# Shaping a Minibinder for Hypoxanthine Phosphoribosyltransferase

Our starting design is a helical minibinder of 65 residues that rests its first and third helices against loops and neighbouring strands of the target, hypoxanthine phosphoribosyltransferase. Every structure here is a computer model, and every binding outcome is a prediction drawn from such models rather than a measurement.

Target sequence: MRQPTKSSSTAGTTELGPVVFEAAEIAAAVSRVAEEIRSDFRGERILMVGVLKGALLFLSDLMRELADHPLTIDFVVVSSYGSNAHGRNGVRLLKDLDQSPDVEHVLLVEDIVDEGFTLSYLLNNMRSRKAASVRSCALIDKPFRRAVDVKADYVGLHAASDDFLVGYGLDFQERFRNLPHIRQLQSRVPT

Starting design: MTQEERWQEAKRFFPRILELIEEGKDAEARRLLEEFYAFMRESPEILERFEKGYRYLARLLEERQ

Co-folded model of the target and the binder:
Amino acid sequence: MRQPTKSSSTAGTTELGPVVFEAAEIAAAVSRVAEEIRSDFRGERILMVGVLKGALLFLSDLMRELADHPLTIDFVVVSSYGSNAHGRNGVRLLKDLDQSPDVEHVLLVEDIVDEGFTLSYLLNNMRSRKAASVRSCALIDKPFRRAVDVKADYVGLHAASDDFLVGYGLDFQERFRNLPHIRQLQSRVPT
Amino acid sequence: MTQEERWQEAKRFFPRILELIEEGKDAEARRLLEEFYAFMRESPEILERFEKGYRYLARLLEERQ
């Protein structure tokens, strides 16, 4: 899932701002979320579905923390046309699952939930395909950005401000995904 | 205090207040929310950046009355 892109009409240049979540903080959140998941699923096999590309790093670290728990992984890619947020469902699957979710315990894994359109779409999609259960996990939650009534079942970190975030899979124009931490992205205001 | 220091302090309020709300400690959450607002208004930049989070927490507490 992708954060709303900064408007191209905004004056100034874009630069990396301060660290919002340090690598160690992210690692601790991943470990805590893994334990919550382990405790809830109690050995039942999980079909972990990563929402690419943003969830790549989070899913990778999360599944490794669950090395003692049965799971399989799959991926989806959804359109960023979620900008049709005026009550229209503009989200589309660009790449669907390789596996059927039928009778599976599905765990959706996202990098961030802010407006919630992608999460809402995927929850409905998986449930309509006869998954035995569908839960969701987000590394970062911005609940004050919510545009639809949806909530992740597991949340690693809460964003406190409305800053645009990059790093650890989160991007701006495909840049910064490989940062080991999460930073705010700032506009340098020309004066 | 630098603007980065203000930002680091401000960011600690939201998750702590949310945790208090989830624990049912509404009186403590309201007191900390007042501190959050007082801290935010010391800087127009901080107020603008954290206003939505503040309003979200305030709404949660209003719904619980």

On binder helix 1, Glu4, Trp7 and Lys11 meet the target's Pro18 to Val20 stretch, while Phe14 and Leu18 lie against its His158. On helix 3, Arg49 and Phe50 follow the target loop from Ala160 to Asp163, and Lys52 and Tyr56 touch the target's Phe144.

Each design is made from, and compared with, the best one so far, which we call the template. Mutations always refer to the binder, and target residues are identified as such.

## Design 1

Q: Trp7 touches target Val20 and hydrogen bonds to target Asp163. Phe50 rests on target Ala160 and Ser161, Gly53 grazes target Phe144, and Tyr56 covers target Pro143 and Phe144. What follows from W7L, F50Q, G53I and Y56F?

A: The design ranks lower and has no reliable pose. Leucine cannot supply tryptophan's side-chain hydrogen bond, which may contribute, but any of the four mutations could be responsible.

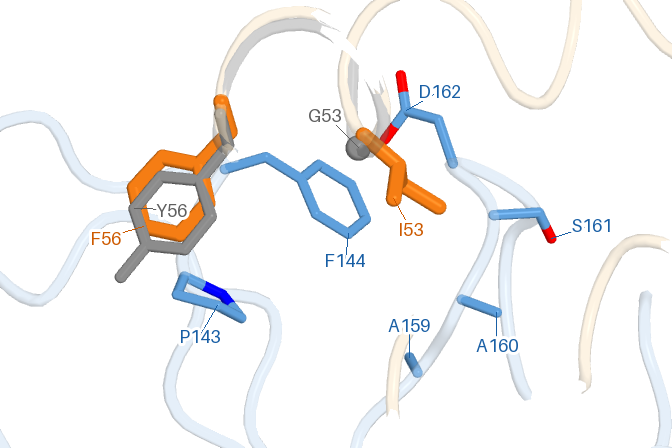
Y56F and G53I are overlaid on the template's pose near target Pro143 and Phe144, with old side chains gray, new ones orange and target residues blue. Dashes in these pictures mark polar contacts in a single prediction; the text counts only contacts that most of the models share.

## Design 2

Q: Phe14 sits between two target loops, touching Pro143 and Phe144 in one and His158 and Ala160 in the other. How does F14L fare?

A: The predicted loss is large, and the binder can no longer be placed with confidence. Leucine is also hydrophobic, so this site probably calls for the reach and flat face of the ring.

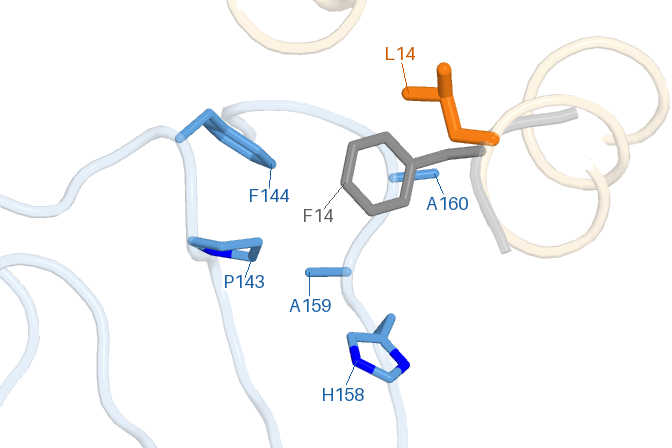
F14L is overlaid on the template's pose among target Pro143, Phe144, His158 and Ala160.

## Design 3

Q: Arg49 forms a salt bridge with target Asp163, a hydrogen bond with target Gln184 and a backbone hydrogen bond with target Asp162. What if R49K joins F14I, F50Y and Y56T, which alter three rings lying on the target loops?

A: Predicted binding is greatly reduced, with no dependable pose. Losing the ring at position 14 might be enough, judging by design 2, though the effects cannot be separated.

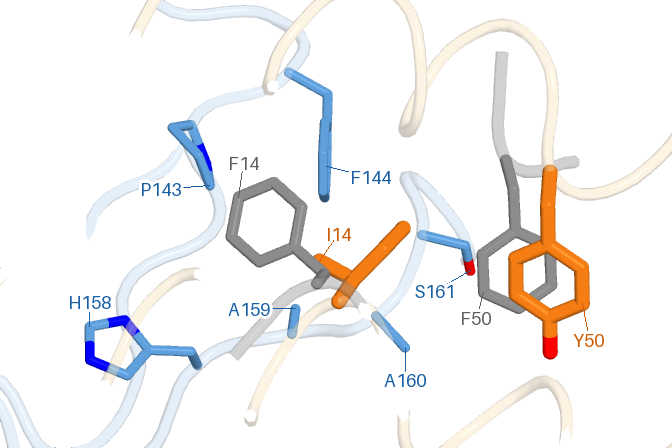
F14I and F50Y appear with target Phe144, His158, Ala160 and Ser161.

## Design 4

Q: Glu4 leans on target Pro18, and Lys11 hydrogen bonds to the backbone of target Val20. What do E4H and K11Q do alongside R49P, at the salt bridge, and Y56F, beside target Pro143?

A: The combination is predicted to be harmful and leaves the placement uncertain. Proline is one suspect, since it removes arginine's charge and can strain a helix.

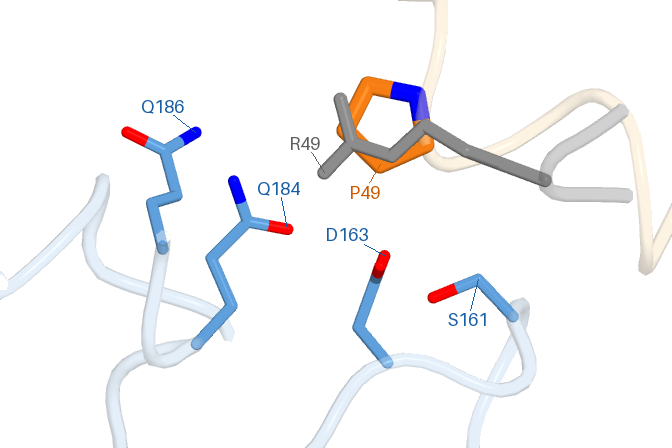
R49P is shown near target Asp163, Gln184 and Gln186.

## Design 5

Q: Lys52 lies against target Phe144 and pairs with target Asp162, close to the like charge of target Arg145. Suppose K52M accompanies F14M, F50T and Y56V at the three loop-facing rings. Where does the design rank?

A: It ranks lower, without a trustworthy pose. Removing three aromatic side chains plausibly strips away packing surface, and it obscures whatever K52M does alone.

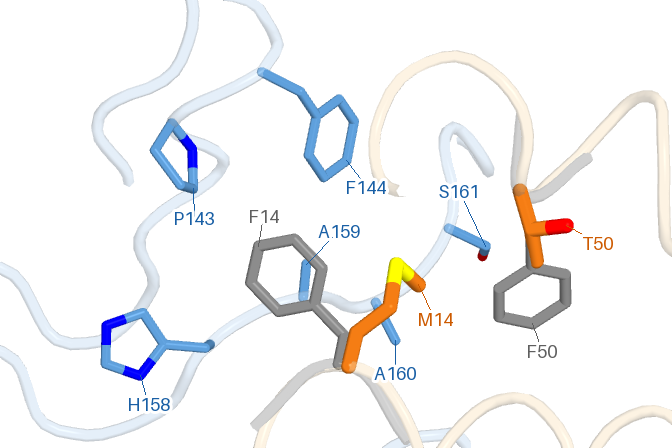
F14M and F50T are overlaid on the template's pose beside target Phe144, His158, Ala160 and Ser161.

## Design 6

Q: Lys11 reaches the backbone of target Val20, while Leu18, further along helix 1, touches target His158. What comes of K11W with L18Q?

A: We get a predicted loss and no clear docking position. Tryptophan may crowd the interface, or polar glutamine may cover the histidine less well than leucine does.

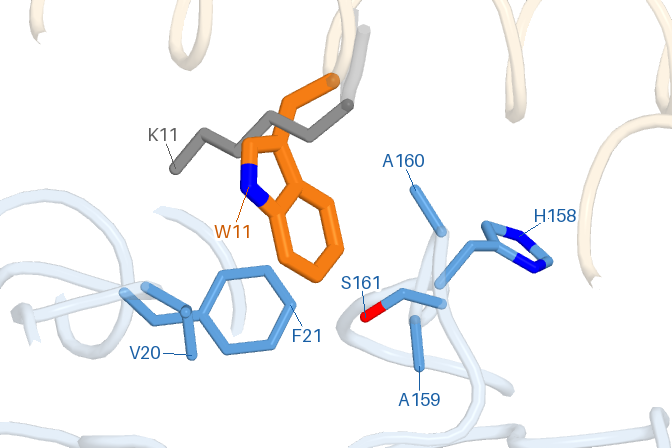
K11W is drawn with target Val20, Phe21 and Ala160.

## Design 7

Q: Glu4 contacts target Pro18, and Gln8 just brushes target Val19. What happens when E4W and Q8V make these positions hydrophobic, together with F14M between the loops and R49H at the salt bridge?

A: The design ranks far lower, and its pose is unresolved. The changes to Phe14 and Arg49 are the likeliest causes, because both residues are closely engaged in the template.

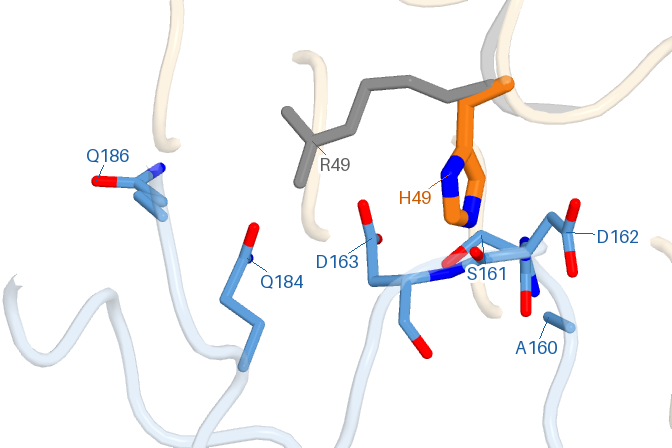
R49H is overlaid on the template's pose near target Asp162, Asp163 and Gln184.

## Design 8

Q: Gly53, in helix 3, hardly reaches target Phe144. What does adding a methyl group through G53A do?

A: Predicted binding is essentially unchanged. Ala53 now rests against target Phe144, so a methyl fits, but the added contact brings no evident advantage. The starting design remains the template.

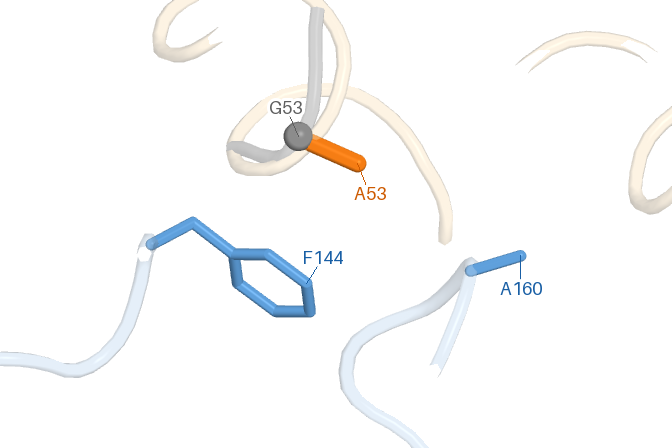
G53A appears beside target Phe144 and Ala160.

## Design 9

Q: Phe50 lies across target Ala160 and Ser161. What is the effect of F50L alone?

A: Predicted binding is reduced, and the model cannot settle the binder's position. These small target residues may be better covered by a broad ring than by a branched side chain.

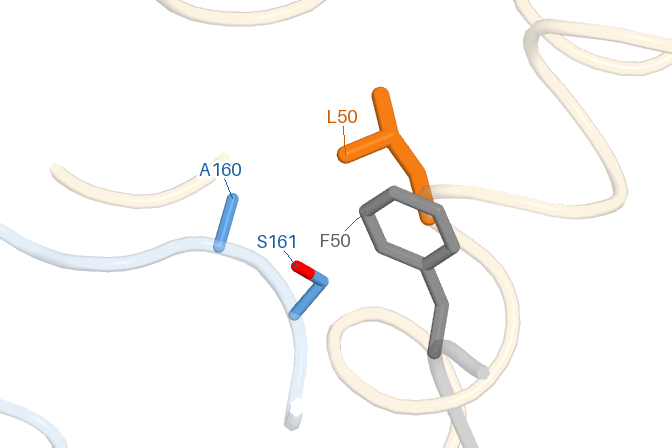
F50L is shown with target Ala160 and Ser161.

## Design 10

Q: Met40 belongs to helix 2 and has no consistent contact with the target. How does M40I compare?

A: It ranks higher and becomes the template. Ile40 makes no lasting target contact either, so the contacts do not explain the gain. An effect on the binder's own packing is possible.

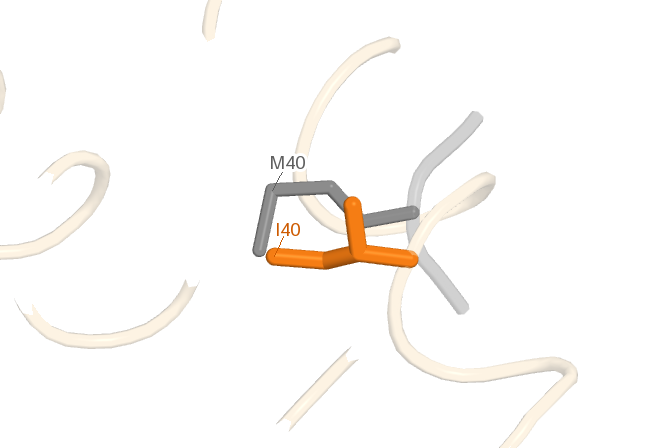
M40I is shown with no target residue near enough to draw.

## Design 11

Q: Arg49 engages target Asp162, Asp163 and Gln184. With Ile40 in place, what does R49H do by itself?

A: It is predicted to be very harmful, and no convincing pose emerges. Histidine is shorter and mostly uncharged at neutral pH, so it probably cannot reproduce the salt bridge to target Asp163 or the reach to target Gln184.

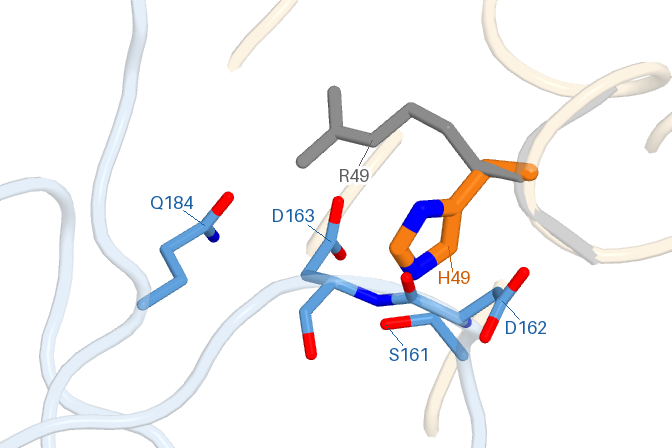
R49H is overlaid on the template's pose with target Ser161, Asp162, Asp163 and Gln184.

## Design 12

Q: Arg49 and Phe50 both hold the target loop from Ala160 to Asp163. R49K keeps the positive charge, while F50S puts a small polar group in place of the ring. What results?

A: There is a large predicted loss, with the pose in doubt. Lysine may lack arginine's hydrogen bonding geometry, but design 9 suggests that removing Phe50 carries its own cost, so we cannot blame lysine alone.

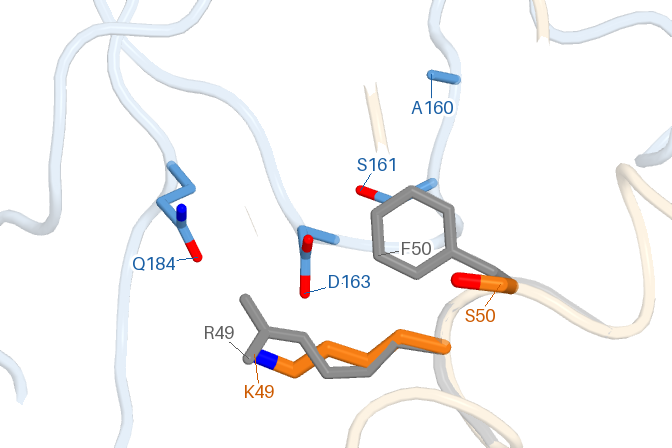
R49K and F50S are overlaid on the template's pose near target Ala160, Ser161, Asp163 and Gln184.

## Design 13

Q: Lys11 bonds to the backbone of target Val20, Pro15 skims target Ala160, and Gly53 skims target Phe144. Ala29, in helix 2, has no regular target contact. What about K11A, P15Y, A29G and G53A?

A: Predicted binding is improved, and all four mutations enter the template. Tyr15 hydrogen bonds to the backbone of target His158 and lies against that residue and target Ala160. Ala53 meets target Phe144, Ala11 gives up the hydrogen bond and only grazes target Ala160, and Gly29 stays out of the interface. Elsewhere, Trp7 gains contact with target Ser161, and Phe14 with target Ala159.

P15Y is an attractive explanation, since it adds contacts and removes a proline from a helix, while G53A alone makes little difference. Still, the gain belongs to the group.

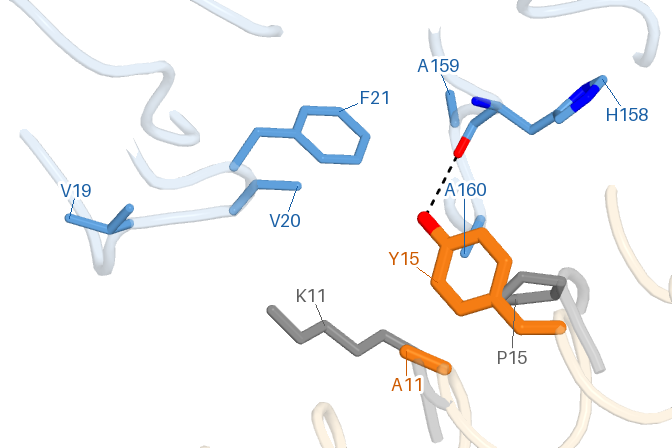
P15Y and K11A appear with target Val20, Phe21, His158 and Ala160.

## Design 14

Q: Phe14 now touches target Phe144, Ala159 and Ala160. Tyr15 and Leu18 share target His158, and Phe50 covers target Ala160 and Ser161. What follows from F14M, Y15A, L18H and F50V?

A: The design ranks far lower, and the binder adopts a different pose. His18 contacts the target's Phe144, Arg145 and Asp162, hydrogen bonding to the aspartate. Met14 rests on target Pro143 and Phe144, Ala15 only brushes that loop, and Val50 has no stable contact. The lost rings probably help to hold the template's orientation, and the new contacts do not appear to compensate.

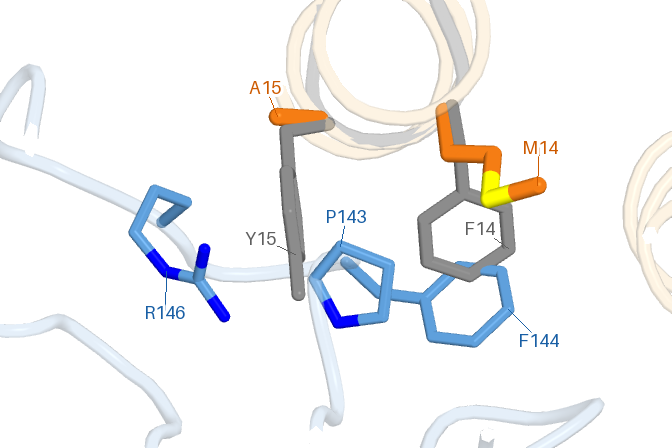
F14M and Y15A are shown near target Pro143, Phe144 and Arg146, with the template overlaid on this design's pose.

## Design 15

Q: Tyr15 lies on target His158 and Ala160, and Tyr56 on target Pro143 and Phe144. How do Y15K and Y56N fare together?

A: Predicted binding is sharply reduced, and the binder has no secure placement. Each loop loses an aromatic partner, which flexible lysine and short asparagine probably replace poorly. Their shares of the loss are unknown.

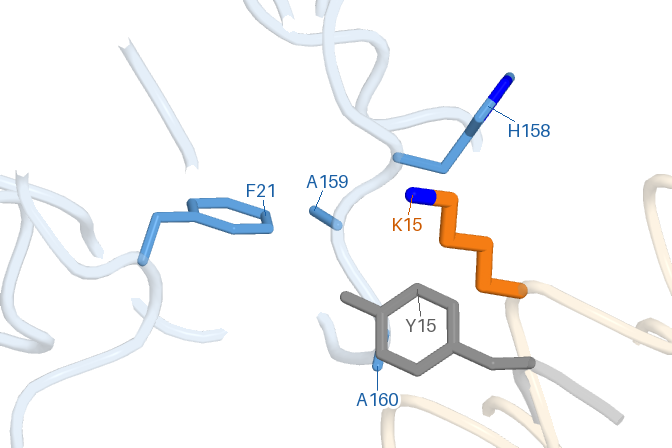
Y15K is drawn beside target Phe21, His158 and Ala160.

## Design 16

Q: Tyr15 bonds to the backbone of target His158, and Ala53 touches target Phe144. What if Y15P and A53G restore the starting residues while Ala11 and Gly29 stay?

A: The pair is predicted to be very harmful, leaving no reliable pose. Since glycine and alanine at position 53 perform alike in design 8, the exchange of tyrosine for proline is the more likely cause.

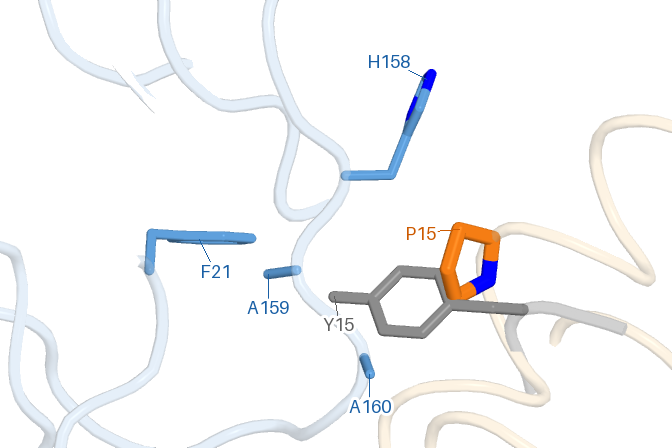
Y15P is shown with target Phe21, His158, Ala159 and Ala160.

## Design 17

Q: Lys52 touches target Phe144 and forms a salt bridge with target Asp162, near the positive target Arg145. Tyr54, also in helix 3, has no persistent target contact. What do K52L and Y54N bring?

A: They bring a predicted gain, and both are kept. Leu52 loses the salt bridge but nestles against target Phe144 and Arg145, while Asn54 remains off the interface. Replacing charge repulsion with hydrophobic packing may outweigh the lost ion pair, although Y54N could contribute indirectly.

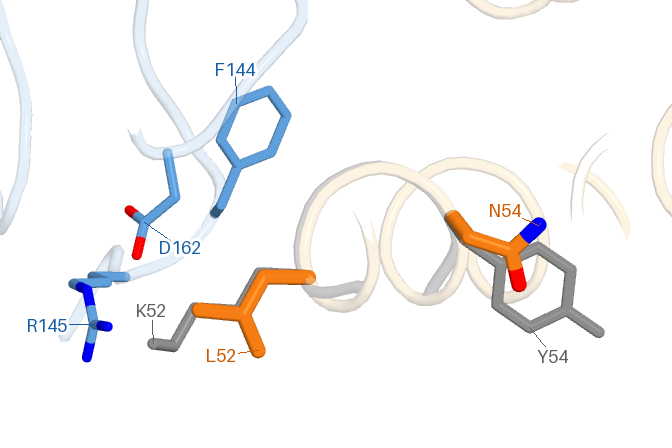
K52L and Y54N appear with target Phe144, Arg145 and Asp162.

## What the target wants

Design 17 is the best overall. It carries K11A, P15Y, A29G, M40I, K52L, G53A and Y54N, ranks far higher than the start in predicted binding, and has a confidently modelled interface.

Final design: MTQEERWQEAARFFYRILELIEEGKDAEGRRLLEEFYAFIRESPEILERFELANRYLARLLEERQ

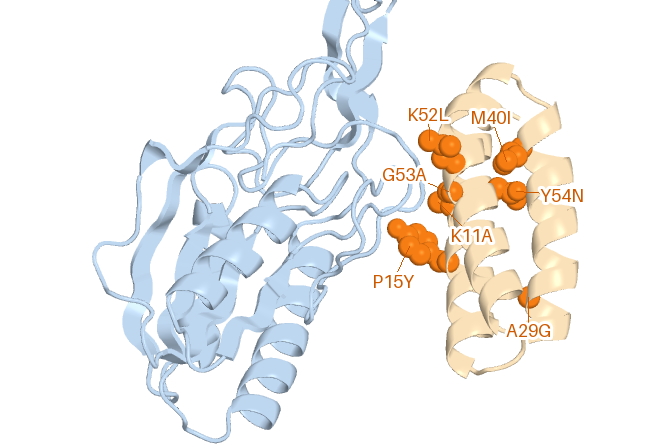
The whole final complex shows the target in pale blue and the binder in pale orange, with side chains that differ from the start as orange spheres.

The predictions favor aromatic side chains against the target's two loops around Phe144 and Ala160. Phe14 spans them, and Phe50 covers target Ala160 and Ser161; even leucine falls short at either position. They also favor a long, positive arginine at position 49, reaching target Asp163 and Gln184. Single mutations support all three choices.

Evidence from combined mutations favors Tyr15, which offers both a ring and a hydrogen bond to target His158, and an uncharged, hydrophobic Leu52 beside target Arg145. Glu4, Trp7, Leu18 and Tyr56 also line the interface, though none is tested alone. Alanine is tolerated at positions 11 and 53, and Ile40 is predicted to help from outside the interface.

The changes to avoid, according to these predictions, are swapping the interface rings for smaller or nonaromatic side chains, putting histidine in place of Arg49, and returning proline to position 15.